# Reading an antibody interface with a bacterial GFA family protein

The starting design was an antibody Fv set against a bacterial GFA family protein, with CDR-H3 at the centre of the interface and all three light-chain loops alongside.

Target: MALPKDAITGGCQCGAVRYALEPKPYKIYVCHCLECQKQSASAFGLSMPLKFEDLALEGETAEYVRSTDSGARTRCIFCRQCGTRLYHRSDRSPEFVTIKAGTLDETHSIKPVAHIWVSRKQPWVVLDDDVPAYASQPPDLKGWRDELIGNSGRDK

Starting design: VH: EVQLVESGGGLVQPGGSLRLSCAASGFTINDYGIHWVRQAPGKGLEWVARIYAKDDQIRYADSVKGRFTISADTSKNTAYLQMNSLRAEDTAVYYCAKEEFYDDYSYVDVWGQGTLVTVSS VL: DIQMTQSPSSLSASVGDRVTITCRASQDIIRDGDDNLAWYQQKPGKAPKLLIYWIDNLQSGVPSRFSGSGSGTDFTLTISSLQPEDFATYYCQQHHNMILTFGQGTKVEIK

In silico complex, binder last:
Amino acid sequence: MALPKDAITGGCQCGAVRYALEPKPYKIYVCHCLECQKQSASAFGLSMPLKFEDLALEGETAEYVRSTDSGARTRCIFCRQCGTRLYHRSDRSPEFVTIKAGTLDETHSIKPVAHIWVSRKQPWVVLDDDVPAYASQPPDLKGWRDELIGNSGRDK
Amino acid sequence: EVQLVESGGGLVQPGGSLRLSCAASGFTINDYGIHWVRQAPGKGLEWVARIYAKDDQIRYADSVKGRFTISADTSKNTAYLQMNSLRAEDTAVYYCAKEEFYDDYSYVDVWGQGTLVTVSS
Amino acid sequence: DIQMTQSPSSLSASVGDRVTITCRASQDIIRDGDDNLAWYQQKPGKAPKLLIYWIDNLQSGVPSRFSGSGSGTDFTLTISSLQPEDFATYYCQQHHNMILTFGQGTKVEIK
């Protein structure tokens, strides 16, 4: 598979699933909610939202479909072989996906732009004072998410 | 601007029927959840029914199942509550309300002014 | 299902007081960390008005003296300094699996 020279890449633990992203300045946030704790099997999740059209993925995946309070169905995609959770995609906004940023090949340069759901944060986790933290969601959730994906600044 | 306007309320005998309308403006009804919520005189709020017409997602409170039917006509941008076999305890102001979505998350953000239904002999 | 119990059922307060209203769910129904709990204000003869959604998100146009908090089964609406226009009935509301459940209401009256 030929990749763009500056593509951002990642994959599952076993290597059977690989992905490449369009080379854009993606933003990453930390979610402390209980669902993200279960999804990550850890203290929090690292979320990187992007347009589905910017994701190129190869390898066999499986899904877990979750029903939500709004009635939306959220598809949680994982490697069929090793179970690594790769991204999720809501039926309410199928043009977008959220990558689990721990699956990126380069993780040392990750600098999250926000913490959300800190009301559920495990007490031992210490937050950087310079990064915004929200008890649940940011005040303008739709606008905040658009800024993370670059929708509001795309045509400048 | 986003608005909901209820109509169709009135006086009806027990066992009778009424159809309430919830006319939407400023948004496309098909893209959002629409709820009916009622309030008996001097009482609190009681959820009645929900429709999200785009996905055919409908729910009813147990107190109205089998008697009330919620529907939507996308071409008229209007939701309806057909109320059959009305009882005295159905006497209330009926509100319709809009449910805003963002993927898994939602909240009810806009309410109509309500229409009064009185079920009395 | 879920039952939402507000406390107190009514209270009397003076302008400038700090007012706290609590809401308790009959069971812990936290999914995705998105506790879908809202607070509404209703004045006589008027439709309910959304104050707070998702526990602590203030609706646009609502004064900053209103705040929400809580987790699990216990939630709180706080008015930091009560104003004359705040005398009203307040409702909490849980949204779970497309169903809304309201608390019975808390009437805030002039002392």
């Amino acid at each position: 598979m030929a990749l763009p020279k500056d593509a951002i890449t990642g994959g599952c633990q076993c290597g059977a699933v690989r992905y490449a992203l369009e080379p854009k300045p993606y933003k990453i946030y930390v979610c402390h909610c209980l669902e993200c704790q279960k999804q990550s099997a850890s203290a929090f999740g690292l979320s990187m939202p992007l347009k589905f059209e910017d994701l190129a993925l190869e390898g066999e995946t499986a899904e877990y479909v979750r029903s939500t309070d709004s009635g939306a169905r959220t598809r949680c995609i994982f490697c069929r072989q090793c179970g690594t959770r790769l991204y999720h995609r809501s039926d309410r906004s199928p043009e977008f996906v959220t990558i689990k940023a721990g699956t990126l090949d380069e993780t040392h340069s990750i600098k999250p732009v926000a913490h959300i759901w800190v009301s559920r944060k495990q007490p031992w986790v210490v937050l950087d004072d310079d990064v915004p933290a929200y008890a649940s969601q940011p005040p303008d959730l739709k606008g905040w998410r658009d800024e993370l994906i670059g929708n509001s600044g795309r045509d400048k | 601007e986003v608005q909901l306007v209820e109509s169709g309320g009135g006086l009806v005998q027990p066992g009778g029927s009424l159809r309430l309308s919830c006319a939407a403006s400023g948004f496309t009804i098909n893209d959002y959840g629409i709820h009916w919520v009622r309030q008996a005189p001097g009482k609190g709020l009681e959820w009645v029914a929900r429709i999200y017409a785009k996905d055919d997602q409908i729910r009813y409170a147990d107190s109205v199942k089998g008697r009330f039917t919620i529907s939507a006509d996308t071409s008229k941008n209007t939701a309806y509550l057909q109320m059959n076999s009305l009882r005295a305890e159905d006497t209330a102001v009926y509100y319709c309300a809009k449910e805003e979505f963002y993927d898994d998350y939602s909240y009810v953000d806009v309410w109509g002014q309500g229409t009064l239904v009185t079920v009395s002999s | 299902d879920i039952q939402m119990t507000q406390s107190p059922s009514s209270l009397s307060a003076s302008v400038g007081d700090r007012v706290t209203i609590t809401c308790r769910a009959s069971q812990d129904i936290i999914r995705d960390g998105d506790d879908n709990l809202a607070w509404y204000q209703q004045k006589p003869g008027k439709a309910p008005k959304l104050l707070i959604y998702w526990i602590d998100n203030l609706q646009s146009g609502v004064p900053s003296r209103f705040s929400g908090s809580g987790s699990g089964t216990d939630f709180t609406l706080t008015i930091s300094s009560l104003q004359p226009e705040d005398f009203a009935t307040y409702y909490c509301q849980q949204h779970h699996n497309m169903i809304l459940t309201f608390g019975q209401g808390t009437k805030v009256e002039i002392k």

All structures and binding outcomes here were computed, not measured. H: and L: mark heavy- and light-chain residues, numbered sequentially along each chain; unprefixed residues are the target's.

CDR-H3 reached from S70 and R92 to the helix bearing R145, while CDR-L3 held D69. CDR-L1 lay against E35, W117 and R120, and CDR-L2 followed the S136 loop. Each mutant was built from, and compared with, the working design, meaning the best so far.

## The light-chain loops and the tip of CDR-H3

L:R31L + L:D56E + L:N97F scored far below the starting design and was dropped. L:D56 had hydrogen-bonded to S136 and the L:N97 backbone to D69, while L:R31 had no stable partner. The mutant could not be placed reliably, leaving the cause unclear.

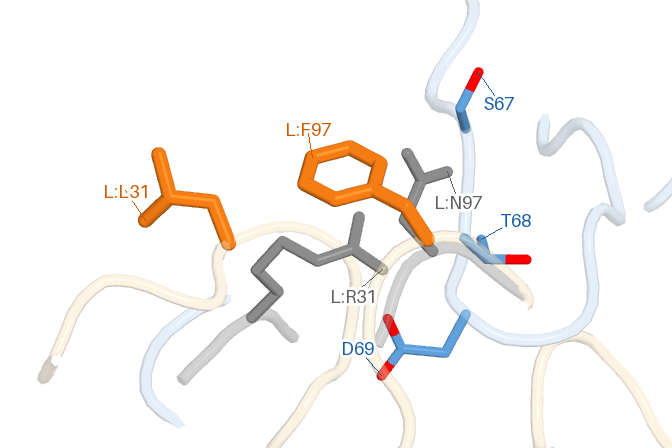
L:R31L and L:N97F overlaid on the earlier pose near T68 and D69, with old side chains gray, new ones orange and target residues blue. These views use one predicted model apiece and draw its polar contacts as dashes; some don't hold up in repeat predictions, and the text doesn't count them.

H:D103F + L:I30V + L:D35N + L:D56Y was predicted to bind more tightly and became the working design. The pose shifted. H:F103 gave up a salt bridge to R145 to nestle among S93, F96, R145 and I149, a largely nonpolar patch plausibly suited to a ring. L:V30 met W117, L:N35 exchanged an R120 salt bridge for an S136 hydrogen bond, and L:Y56 added contact with P139.

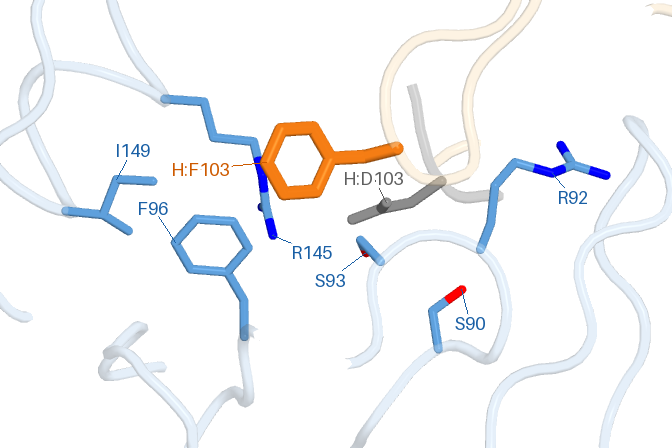
H:D103F among S93, F96, R145 and I149.

Reverting the light chain with L:V30I + L:N35D + L:Y56D underperformed in silico. The R120 salt bridge returned, but L:I30 left W117 and L:D56 lost P139. Since H:F103 remained, the light-chain trio had evidently contributed as a group, and it was retained.

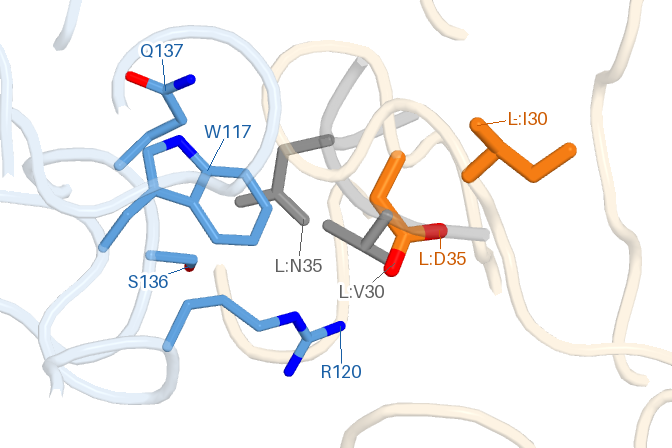
L:N35D and L:V30I near W117, R120 and S136.

## Around S70, R92 and the R145 helix

The calculation disfavored H:Q57H + H:E99L + H:Y105L + L:H95R. H:H57 lost the hydrogen bond to G71, H:L105 lost the one to Q137, and position H:99 stayed marginal. L:R95 formed a salt bridge with D69, but L:H96 and L:M98 lost their bonds to that residue, perhaps cancelling the gain.

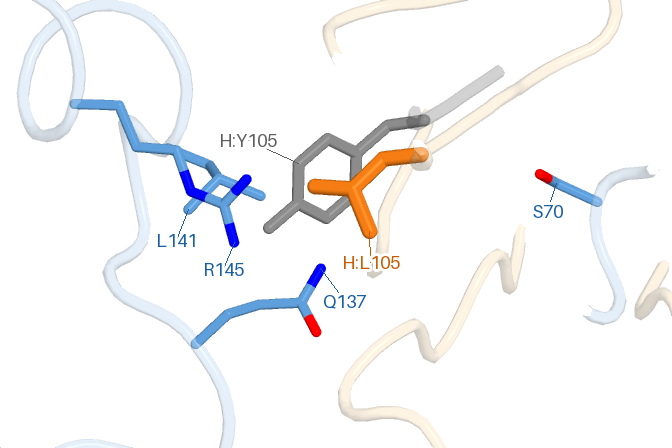
H:Y105L beside Q137 and L141.

H:F101L + L:V30I was predicted to be deleterious. Leucine still touched R92, though it may cover arginine's flat end less well than a ring does. L:I30 again slipped away from W117, so either mutation could have been responsible.

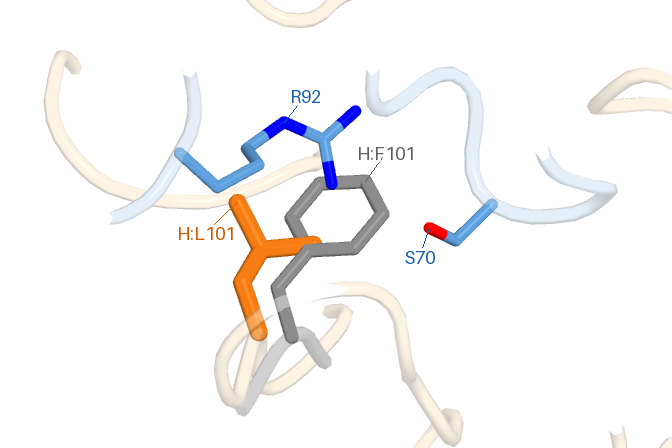
H:F101L beside S70 and R92.

Weaker binding was predicted for H:Y102I + H:F103N + L:N35D + L:Y56R. H:I102 touched L141 but lost tyrosine's hydrogen bonds to K142 and D146. H:N103 bonded to R145 while abandoning F96 and I149. L:D35 lost Q137, and L:R56 only grazed S136. Removing both rings from the helix was a plausible cost.

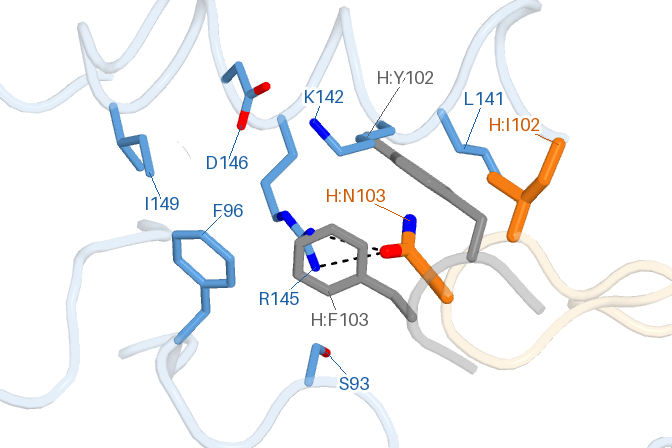
H:F103N and H:Y102I near F96, K142, R145 and D146.

## CDR-L1 and its neighbours

H:S106R + L:D32T + L:N57S scored far below the working design and yielded no dependable pose. H:S106 had only brushed S70, so arginine may have lacked room. L:D32 had sat loosely near E35 and R66, and the shorter L:S57 might have missed asparagine's bond to the P139 backbone.

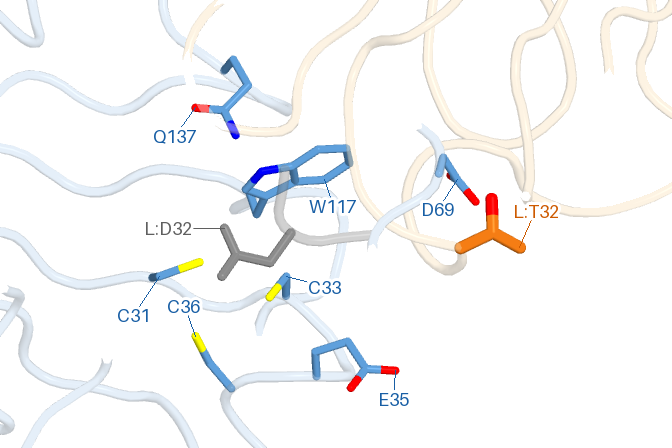
L:D32T overlaid on the earlier pose near C33 and E35.

H:D55E + L:G33E + L:H95M outperformed the working design in silico and replaced it. The longer H:E55 switched its salt bridge from R73 to R92 and lay along that side chain. Flexible, uncharged L:M95 settled against D69 and S70, which histidine had hardly reached. L:E33 made only glancing contacts near C31 and W117. Their separate contributions were unresolved.

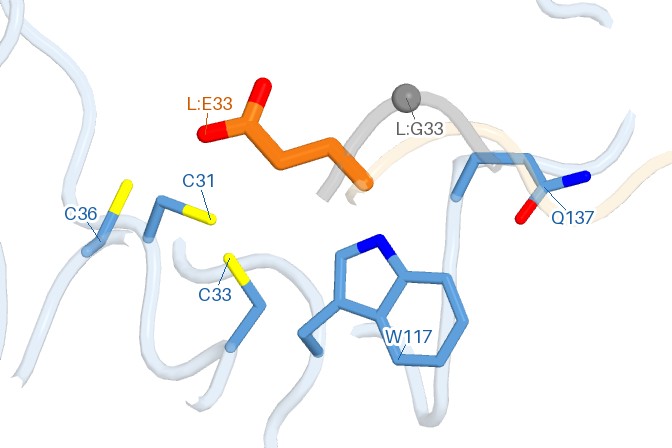
L:G33E near C31, C33, C36 and W117.

L:R31K + L:E33D was predicted to be neutral and was not adopted. L:K31 lost arginine's contact and backbone bond with E35, while L:D33 found a salt bridge to R66 and touched T68. Loss and gain may have balanced.

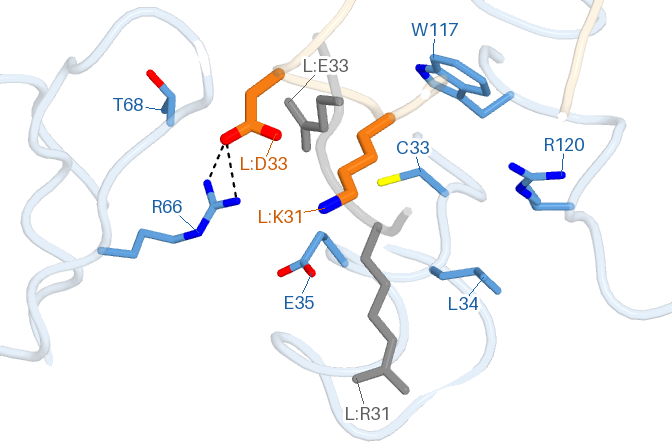
L:E33D and L:R31K near E35, R66 and T68.

## CDR-L2 and the P139 loop

The calculation strongly disfavored H:E99R + L:Y53M + L:N57S, and no convincing complex emerged. H:E99 and framework residue L:Y53 had only skimmed the target, though the charge reversal could have unsettled CDR-H3. L:N57S had now appeared twice with a lost pose, casting suspicion on it without isolating it.

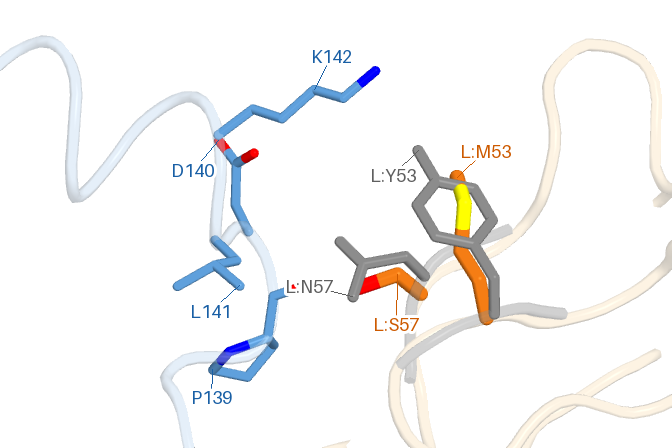
L:N57S and L:Y53M overlaid on the earlier pose near P139 and K142.

L:D34L + L:N57F + L:H96Y + L:M98S scored below the working design. L:L34 and L:F57 gained nonpolar contact with L141, and L:S98 added hydrogen bonds to the D69 and G71 backbones. However, L:F57 lost the bond to P139 and L:Y96 the bond to D69, suggesting that these polar links were hard to replace.

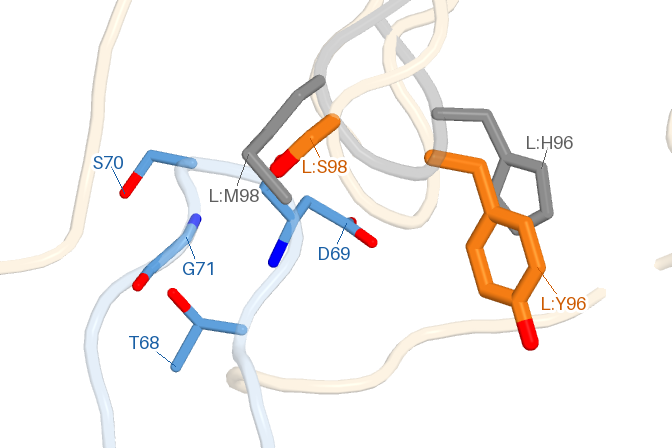
L:M98S and L:H96Y beside D69, S70 and G71.

H:Y107L + L:Y56R was predicted to be beneficial and was carried forward. H:L107 surrendered a hydrogen bond to K142 and had no lasting target contact. L:R56 gave up the S136 bond but stretched along Q137, P138 and P139, where its long side chain could cover the prolines; L:I55 also met W117. The same arginine had made little contact in an earlier, disfavored mutant, so its fit seemed to depend on context.

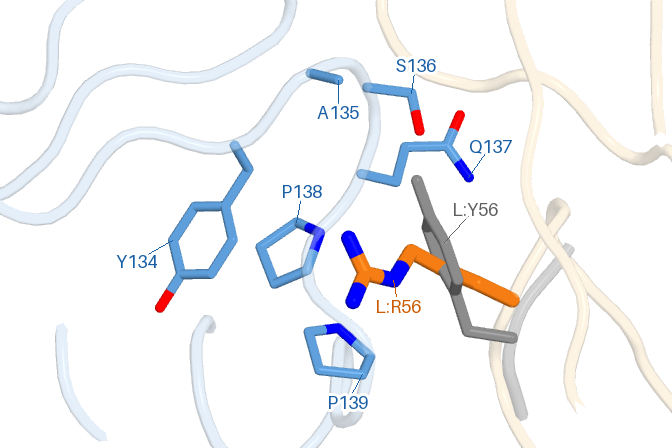
L:Y56R along Q137, P138 and P139.

## The heavy-chain aromatics and the R66 flank

H:Y102F + L:D32Y + L:I55V + L:R56S was predicted to bind much more weakly. H:F102 stayed against K142 and R145 but lost the hydrogen bonds to K142 and D146. L:Y32 still touched R66 but could not keep aspartate's salt bridge. The smaller L:V55 and L:S56 withdrew from W117 and the prolines, respectively.

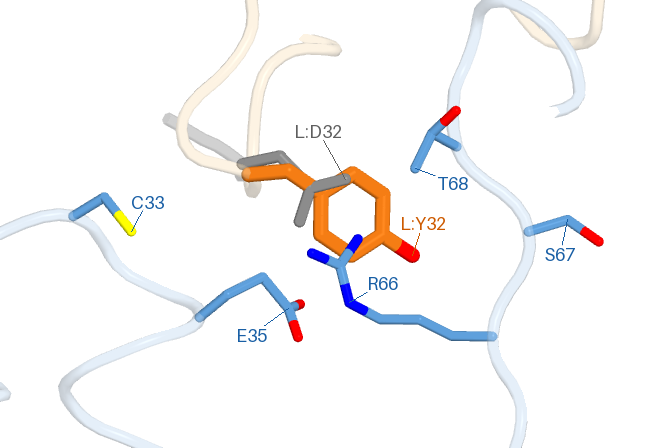
L:D32Y beside E35 and R66.

H:F101Y + H:Y102R + L:I55S + L:R56K underperformed by a wide margin in silico, with no trustworthy pose. The replaced residues had contacted R92, the R145 helix, W117 and the proline loop. Arginine near K142 and R145 might have been repelled, but that remained conjecture.

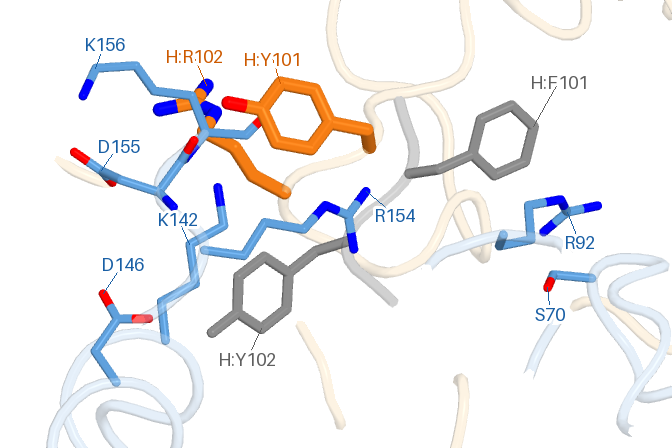
H:Y102R and H:F101Y overlaid on the earlier pose near R92, K142 and D146.

H:Y52F + H:F101V also scored far below the working design. H:F52 remained at the fringe of R92 and H:V101 still touched it, so local contacts explained little. Elsewhere, H:Y102 lost its bond to D146 and L:R31 its hold on L34, suggesting a wider disturbance.

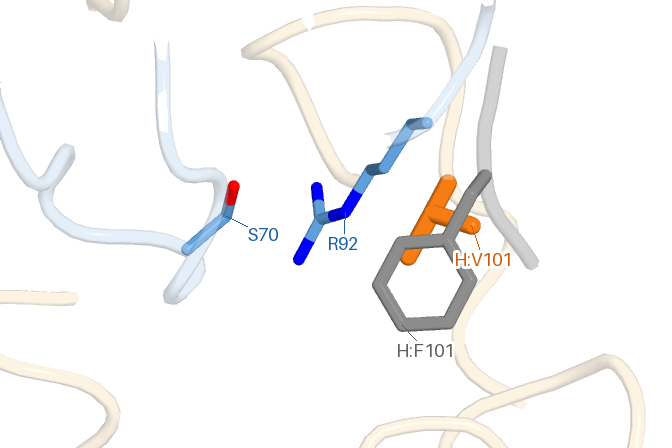
H:F101V beside S70 and R92.

A large loss of binding was predicted for H:Q57S + L:D32Q + L:M95K, which had no reliable placement. The original residues had supplied a hydrogen bond to G71, a salt bridge to R66 and close contact with D69 and S70. Any of these could have mattered.

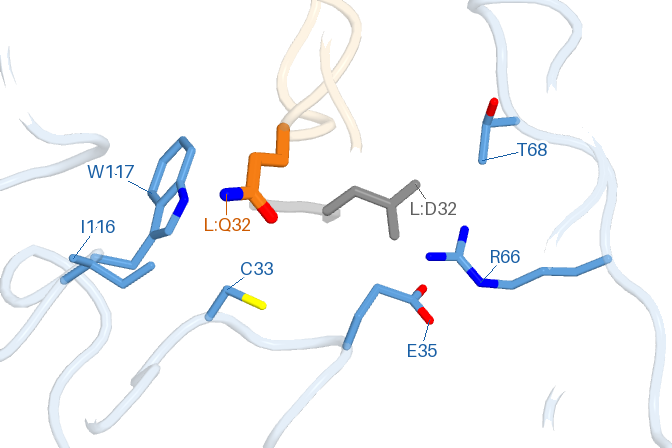
L:D32Q near E35 and R66.

## The assembled interface

The best design scored far above the start, with a confidently modelled interface. It carried H:D55E + H:D103F + H:Y107L + L:I30V + L:G33E + L:D35N + L:D56R + L:H95M.

Final design: VH: EVQLVESGGGLVQPGGSLRLSCAASGFTINDYGIHWVRQAPGKGLEWVARIYAKEDQIRYADSVKGRFTISADTSKNTAYLQMNSLRAEDTAVYYCAKEEFYFDYSLVDVWGQGTLVTVSS VL: DIQMTQSPSSLSASVGDRVTITCRASQDIVRDEDNNLAWYQQKPGKAPKLLIYWIRNLQSGVPSRFSGSGSGTDFTLTISSLQPEDFATYYCQQMHNMILTFGQGTKVEIK

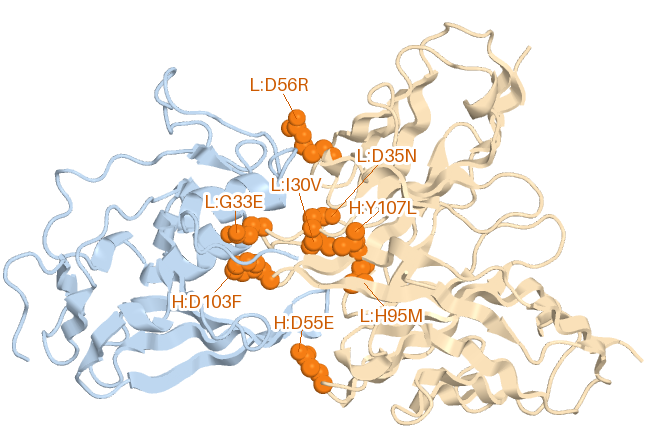
The final complex, with the target pale blue, the binder pale orange and side chains changed from the start as orange spheres.

The predictions favored an aromatic CDR-H3: H:F101 against R92, H:Y102 bonded to K142 and D146, and H:F103 against F96 and R145. Around it they favored acids facing arginines, with H:E55 at R92 and L:D32 at R66, and hydrogen bonds from H:Q57 to G71, L:H96 to D69 and L:N57 to the proline loop's backbone. L:R56 along the prolines, L:I55 and L:N35 at W117, valine at L:30 and uncharged L:M95 at D69 and S70 completed the preferred arrangement.

Because mutations came in groups, these preferences are inferences. The calculations argued against shrinking the CDR-H3 rings at H:101 to H:103, removing the H:Y102 hydroxyl, neutralizing L:D32, replacing L:N57, or putting a positive charge at L:95, even with D69 beside it.